# Designing a minibinder against a bacterial DUF362 protein

The target is a bacterial DUF362 domain-containing protein. Its binding site consists mostly of loops, with contributions from helices and strands.

Target sequence: MNYHPITRRESIKKLLRISGGLALTGAMTWPFQKTISAWAGSTNKKFIVEGIGQNHEYSVKALAGKVFEAAGGIQKFVSKQDVVVIKPNISWARSPDLAATTNPEVLEAVVELCQEAGAKKIRIADHTIHDARRCFAITGAGMVAKKTGADLVYPRSSLMRNMKLRGHRLDVWPVFLPLVEADKVINLPVAKVHSLSGLTLGMKNWIGAVGGRRSALHQDIHLTIVDLAQFFNPTITLIDATRIMVSNGPSGGSRSDVAVSNRLILSDDPVAADAKASGLFNFRPQDIGFIRLGEKWGLGTTEFQKLHQHKVII

The starting binder, a helical minibinder of 63 residues: GLTRPELWREAFKLLNRLMREARRQGNDWEIPDELLDRMIREVAERFGLTEAQARHIVDNYLW

The two are predicted to dock like this:
Amino acid sequence: MNYHPITRRESIKKLLRISGGLALTGAMTWPFQKTISAWAGSTNKKFIVEGIGQNHEYSVKALAGKVFEAAGGIQKFVSKQDVVVIKPNISWARSPDLAATTNPEVLEAVVELCQEAGAKKIRIADHTIHDARRCFAITGAGMVAKKTGADLVYPRSSLMRNMKLRGHRLDVWPVFLPLVEADKVINLPVAKVHSLSGLTLGMKNWIGAVGGRRSALHQDIHLTIVDLAQFFNPTITLIDATRIMVSNGPSGGSRSDVAVSNRLILSDDPVAADAKASGLFNFRPQDIGFIRLGEKWGLGTTEFQKLHQHKVII
Amino acid sequence: GLTRPELWREAFKLLNRLMREARRQGNDWEIPDELLDRMIREVAERFGLTEAQARHIVDNYLW
């Protein structure tokens, strides 16, 4: 397998798409007001949205819709004719109520939002730990794909490509090709604890985006997480905290490991998203190595309270 | 129990060996169910752990 120079071009493409979404809005008054605000504030200021479902019968789909609306709408992030790849965590053959995997209602809501934006193709991609067919069935991702028409990508060795990550620890590593070929990438982790890294949040979710001997990545897990997060650098992160696993992560085992949190956290700053989510587990952001290192190396800020904050309650 | 760092280190050494053996037999990137089951069983037997405890260690090793 030859090392392929597409990695540079694909990284530049991903960077341009992440940064390029700021100016494509409609009415003359709208762009003029935005231009004046940007000049007055002189900011590349990122945002963070927390969505909260107040009662046990809240609609997860409605919450996701309101969270994206508060961020400026899905069209701010996904353009007509985009190939969009959604990266959930569906790594474990566990039912959704065990919070080891991304809530299928959140996954379905995000697929539908991308369809509303006019995406040409929507793919769901994860390199699962458990057998992929079992994961697709048991996590509900298979039913989401069937219901919506999204392309649920079966992970195969032929879809892994060695790429130069230029990380602090990782130089060349096989990456899951759909995630680097996409026009837009939506990171959709589930919030949970992890015995080695402390938490599994958005930045750690990229371990499911690579091939090779993934167990070797744990020798310096926080540094590896930051290297991967820097490389994948998604369009946006939506952390599924509707149910959170508070013990025995990453796979859990029983409902006693789960707390109902009814939350979604959306941000274009992956460090801020993870920092905000760490509070749900009573961690300070600096208590989690990959969050601290992510800030140190410029991937984002732990000071999410200084971003454009929005809260949505339904 | 599972709060001892030396237990985790020794379990990971065992798991690394099992992964090397599987790789020599042609499985160079994925973990079939049979290998996963073997990992859990061997960790449980070697360290006197329950299946649930061994599974916890194996899952943290893998993800």

All structures and binding outcomes here are computed predictions, and none has been measured in an experiment. Each variant makes one binder mutation in the incumbent, the best design so far, and replaces it only by improving on it.

## N60->T

True or false: N60->T, in helix 3, would boost the binder's affinity for the target.

Prediction: False; computed affinity goes down. Neither the starting design nor this variant can be placed reliably on the target, so contacts cannot explain the decline.

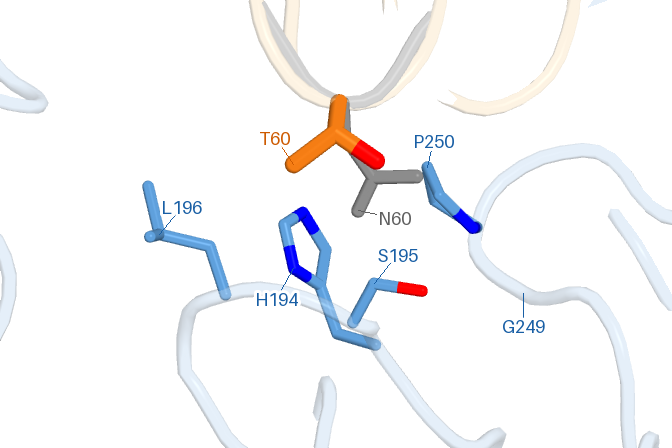
N60->T near target H194, S195 and P250, with the old side chain gray, the new one orange and target residues blue. Throughout, dashed lines are the polar contacts of just the one model drawn; the discussion ignores those that don't recur across predictions.

## W63->E

Is binding lost with W63->E, at the binder's C-terminus?

Prediction: No, modelled binding improves greatly, and the binder now takes up a well-defined position. Its E63 forms a salt bridge with target K192, hydrogen-bonds to target N89 and W92, and rests against W92, I129 and P250. Its backbone also bonds to target K204.

This pocket offers a positive charge and hydrogen-bond donors, which probably suit a carboxylate much better than a bulky indole. W63->E is carried forward.

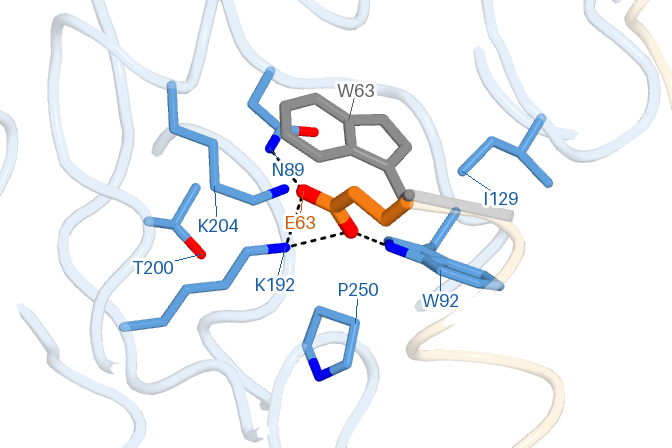
W63->E among target N89, W92, I129, K192, K204 and P250.

## D33->Y

Does D33->Y, in helix 2, do anything to binding at all?

Prediction: Yes, it sharply weakens predicted binding. Binder D33 forms a salt bridge with target R134. Tyrosine touches target D131 and R134 and hydrogen-bonds to the latter, but has no charge to offer it.

The binder also shifts: its N60 loses packing with target P250 and its Y61 with target H218, although its E63 backbone gains a bond to H218. Both the lost charge pair and the shift may contribute.

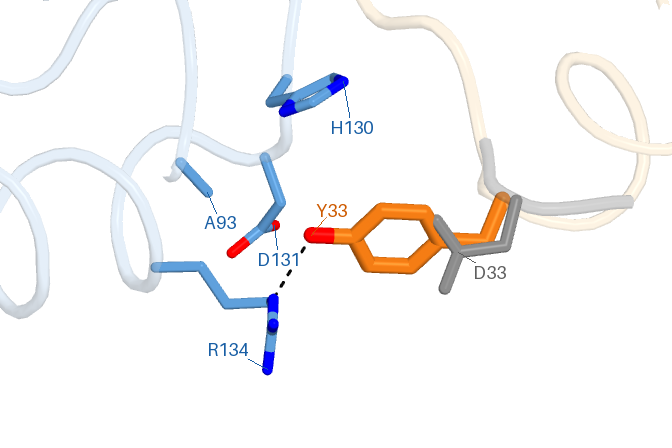
D33->Y beside target H130, D131 and R134.

## N60->Q

Would the N60->Q variant hurt the binder's grip on the target?

Prediction: Yes, it is expected to weaken binding severely. In the incumbent, N60 nestles against target H194, S195 and P250, hydrogen-bonding to H194 and to the target backbone at S195 and G249. With glutamine, the binder has no reliable placement. The amide is the same, so the extra methylene may be the problem.

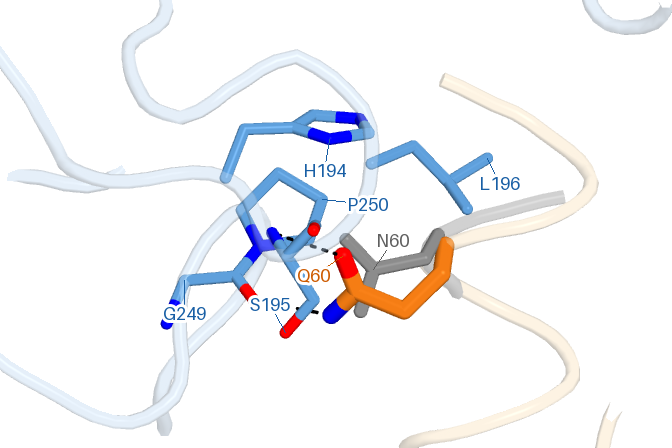
N60->Q with target H194, S195, G249 and P250.

## R23->E

True or false: R23->E, in helix 1, would raise the binder's affinity.

Prediction: True, predicted affinity goes up. Binder R23 lies against target R213, bringing positive charges together. Glutamate keeps the contact and turns a likely repulsion into a salt bridge, which apparently outweighs the lost contact between binder Y61 and target H218. R23->E joins the incumbent.

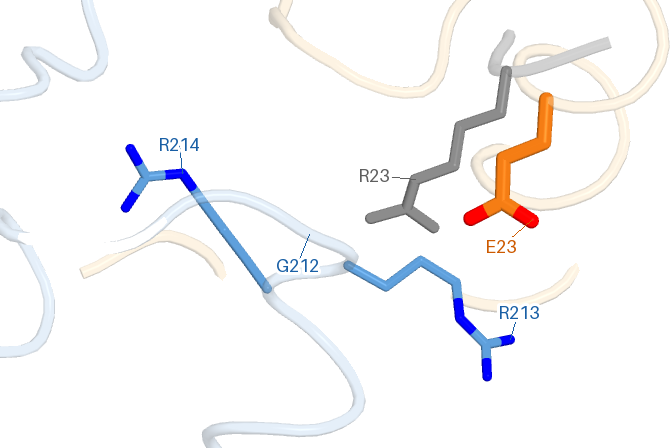
R23->E next to target G212, R213 and R214.

## N60->L

Is binding lost with N60->L?

Prediction: Yes, computed binding declines steeply. Leucine fits against target H194, S195 and L196, but its hydrocarbon side chain cannot reproduce asparagine's hydrogen bonds to H194 and the target backbone, the likely cause of the drop. Elsewhere, binder W29 gains contact with target G212, while binder F12 leaves target L196.

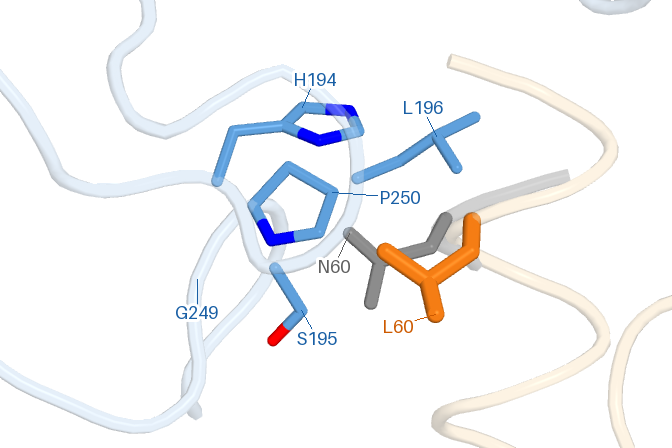
N60->L with target H194, S195, L196 and G249.

## M19->E

Does M19->E, in helix 1, affect binding at all?

Prediction: Yes, it strengthens modelled binding. Binder M19 has no lasting contact with the target. Glutamate lies along target R213 and R214 and hydrogen-bonds to the backbone of R214 and S215. Backbone NH groups in an arginine-rich stretch are plausibly good partners for a carboxylate.

Binder R20 now touches target R213, binder E23 loses its packing there, and binder L62 meets target R214. M19->E is kept.

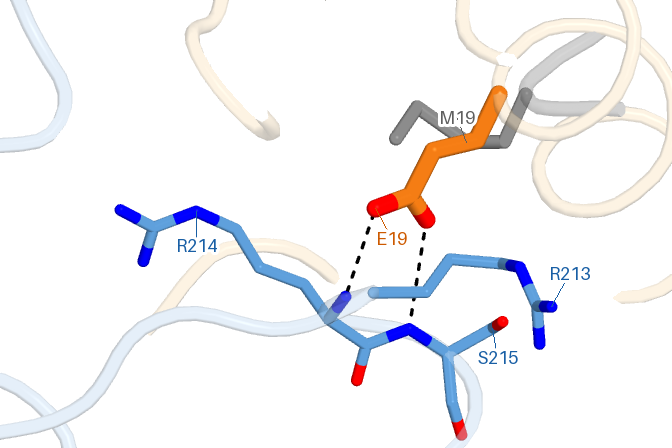
M19->E alongside target R213, R214 and S215.

## W29->F

Would W29->F, in the loop after helix 1, hurt the binder's grip?

Prediction: Yes, it is expected to weaken binding. Binder W29 covers a patch formed by target M160, P174, G211 and G212. Phenylalanine keeps M160 but otherwise settles against target H127, P155, R156 and S157, with its backbone bonded to H127. The smaller ring seems unable to span the original patch.

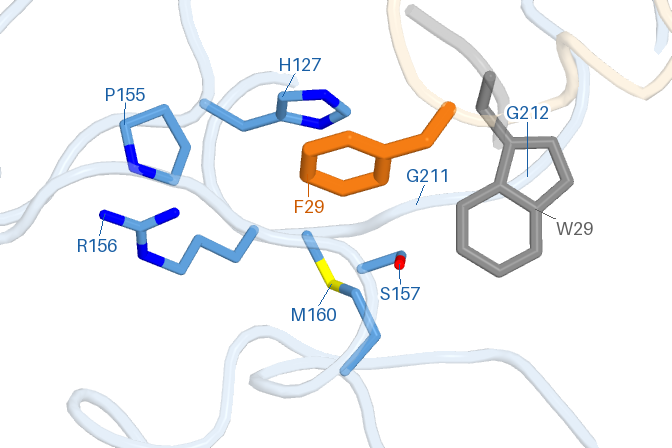
W29->F amid target H127, P155, S157, M160, G211 and G212.

## E19->D

True or false: E19->D would boost affinity for the target.

Prediction: False; computed affinity falls. Aspartate makes a salt bridge with target R213 and hydrogen bonds with R213 and S215, but lacks glutamate's bonds to the target backbone. Binder N16 also loses its bond to target S215, and binder R20 and L62 lose packing with target R213 and R214, respectively. Despite some new contacts elsewhere, the result suggests that this position needs reach as well as charge.

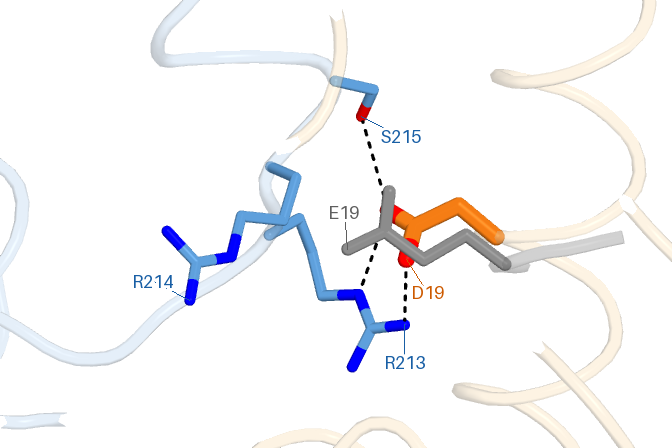
E19->D beside target R213, R214 and S215.

## W29->K

Is binding lost with W29->K?

Prediction: Yes, predicted binding declines. Lysine gives up tryptophan's patch around target M160 and P174 and finds no stable partner. New contacts from binder Y61 to target R214 and S215 do not compensate. Like the phenylalanine variant, this points to a preference for a broad, flat ring.

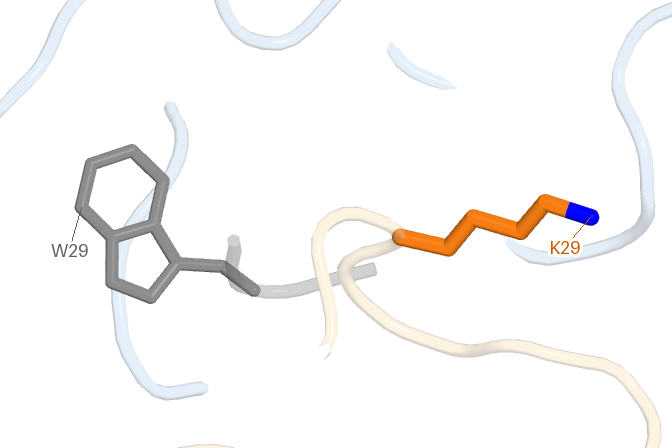
W29->K, with the old binder superimposed on the new pose.

## L62->Q

Does L62->Q, in helix 3, do anything to binding?

Prediction: Yes, it greatly weakens computed binding. Binder L62 leans on target I129 and R214, and its backbone hydrogen-bonds to R214. Glutamine retains only I129.

The disturbance reaches helix 1: binder N16 lets go of target S215, and binder E19 trades its bond to the target R214 backbone for a salt bridge with R213. A nonpolar side chain at this position may help keep both helices seated.

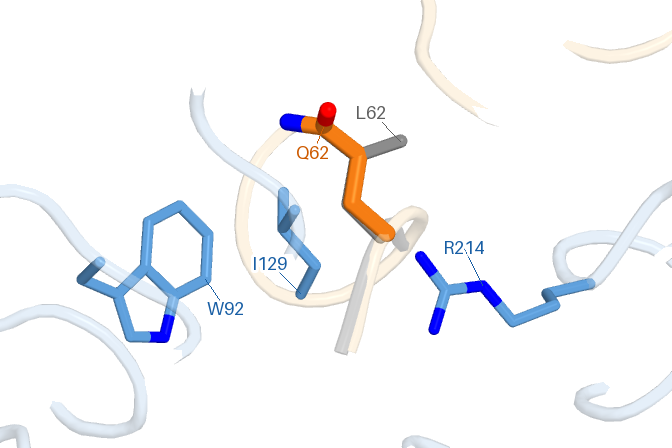
L62->Q with target W92, I129 and R214.

## R20->E

Would the R20->E variant, in helix 1, loosen the binder's grip?

Prediction: No, binding is expected to hold about steady. Glutamate replaces a like-charge contact with target R213 by a salt bridge, and binder Y61 gains contact with target R214. The contacts do not explain why this brings no benefit; perhaps binder E23 already satisfies R213. The incumbent keeps R20.

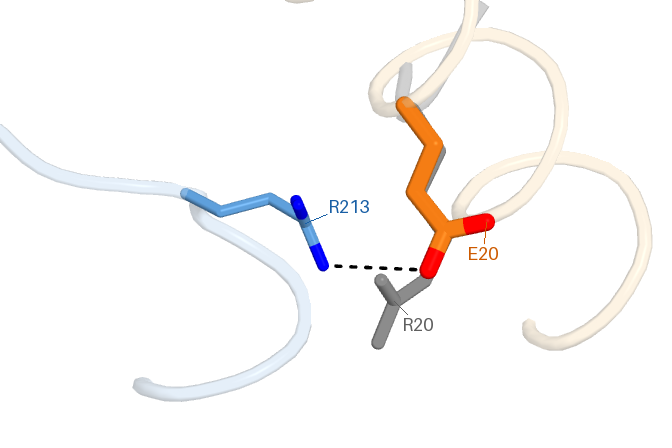
R20->E next to target R213.

## L62->S

True or false: L62->S would increase the binder's affinity.

Prediction: False; modelled affinity goes down. Serine keeps the contact with target I129 and the backbone bond to target R214, but loses leucine's packing against that arginine. Binder W29 and D33 gain hydrogen bonds, to target H127 and D131 respectively, without making up the difference. Keeping the R214 bond may be why serine costs less than glutamine.

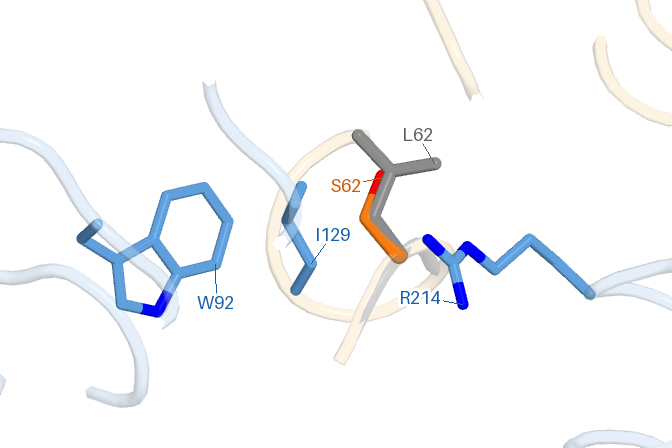
L62->S near target W92, I129 and R214.

## N60->Q in the current incumbent

Is binding lost with N60->Q now that the binder carries M19->E + R23->E?

Prediction: Yes, predicted binding declines, though less than before. This time the binder stays in place, perhaps steadied by the added glutamates, and glutamine hydrogen-bonds to the same partners as asparagine. However, it loses contact with target P250, and binder W8 parts from target S195. The longer side chain appears to keep the bonds at the expense of a close fit.

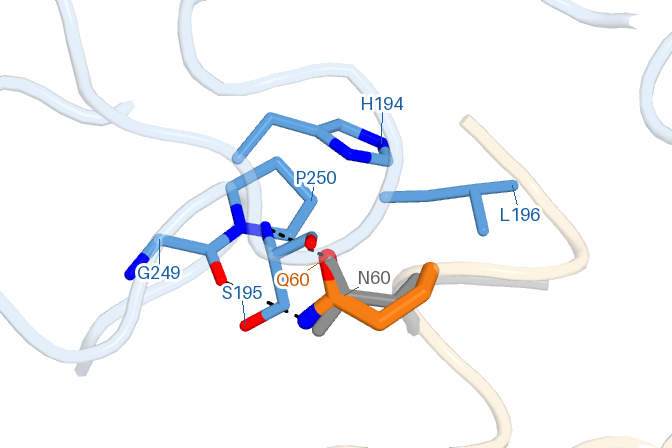
N60->Q among target H194, S195, G249 and P250.

## E30->D

Does E30->D, in the loop after helix 1, change binding at all?

Prediction: Not really, it is computed to be about neutral. Either acid hydrogen-bonds to target H127, so the loop seems to accommodate both lengths. The incumbent keeps E30.

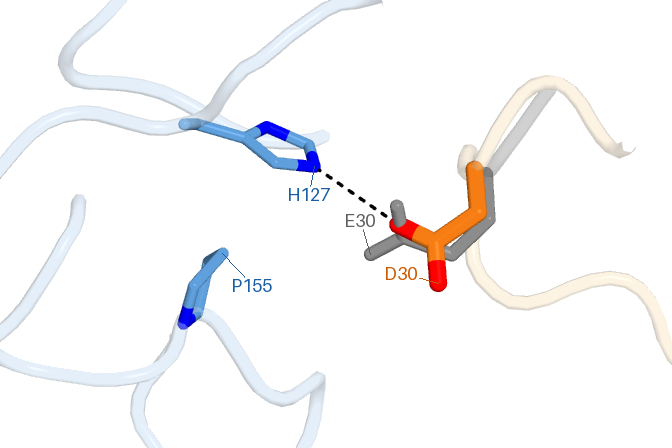
E30->D beside target H127 and P155.

## L36->N

Would L36->N, in helix 2, hurt the binder's hold on the target?

Prediction: Yes, it is predicted to weaken binding. Binder L36 only grazes target H130, and asparagine makes no lasting contact. Farther away, binder N16 loses target S215 and binder E19 loses its bond to the target R214 backbone, while binder Y61 gains a bond to S215. The effect may be indirect, since leucine generally supports helices and their packing better than asparagine.

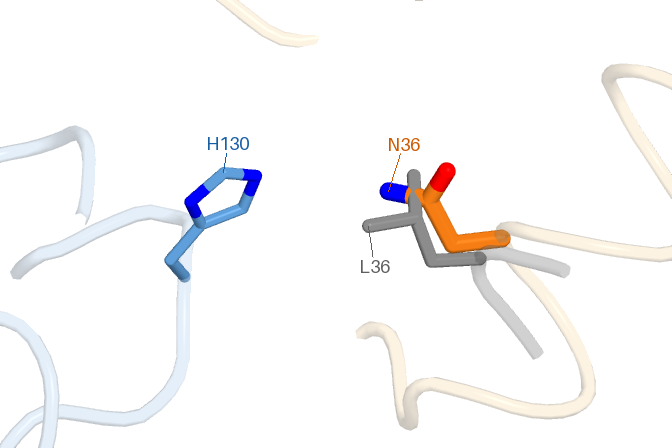
L36->N near target H130.

## L15->I

True or false: L15->I, in helix 1, would boost the binder's affinity.

Prediction: True, computed affinity rises. Binder L15 has no consistent target contact, and isoleucine only brushes target S215. Around it, binder F12 moves from target L196 to S215 and Q219, and the backbone of binder N60 gains a bond to target H194. Binder N16 and D59 lose packing with target S215 and P250, respectively.

The beta-branched side chain may adjust how helix 1 sits, though this mix of gains and losses leaves the cause uncertain. L15->I is kept.

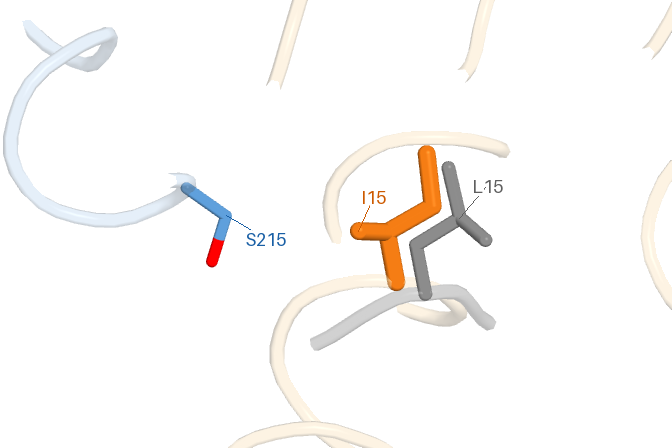
L15->I near target S215.

## L15->I + M19->E + R23->E + W63->E

The best design overall combines these mutations. It is predicted to bind far better than the starting design, and its interface is modelled with confidence.

Final sequence: GLTRPELWREAFKLINRLEREAERQGNDWEIPDELLDRMIREVAERFGLTEAQARHIVDNYLE

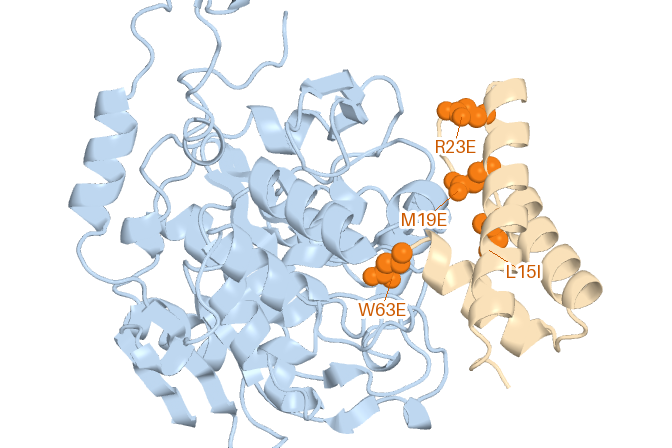
The final complex, with the target pale blue, the binder pale orange and the side chains of L15->I + M19->E + R23->E + W63->E as orange spheres.

## What this target wants from a binder

The predictions favor well-placed acids facing the target's basic residues: binder E63 at target K192, binder D33 at target R134, and binder E23 at target R213. Binder position 19 does best with glutamate, long enough to reach the target backbone at R214 and S215. A further acid at binder position 20 adds no clear benefit, and position 30 accepts either acid.

They also favor close fit. Binder position 60 prefers asparagine, a short amide that bonds to the target loops around H194 and G249. Binder position 29 prefers tryptophan, spread over target M160, P174, G211 and G212, and binder position 62 prefers leucine, against target I129 and R214. Binder I15 and L36 are favored despite scant target contact, probably as hydrophobic support for the helices.

The changes to avoid, according to these predictions, are replacing the binder's N60, even with glutamine, shortening E19, trading D33 for tyrosine, giving up the large ring of W29, and putting polar side chains in place of L36 or L62.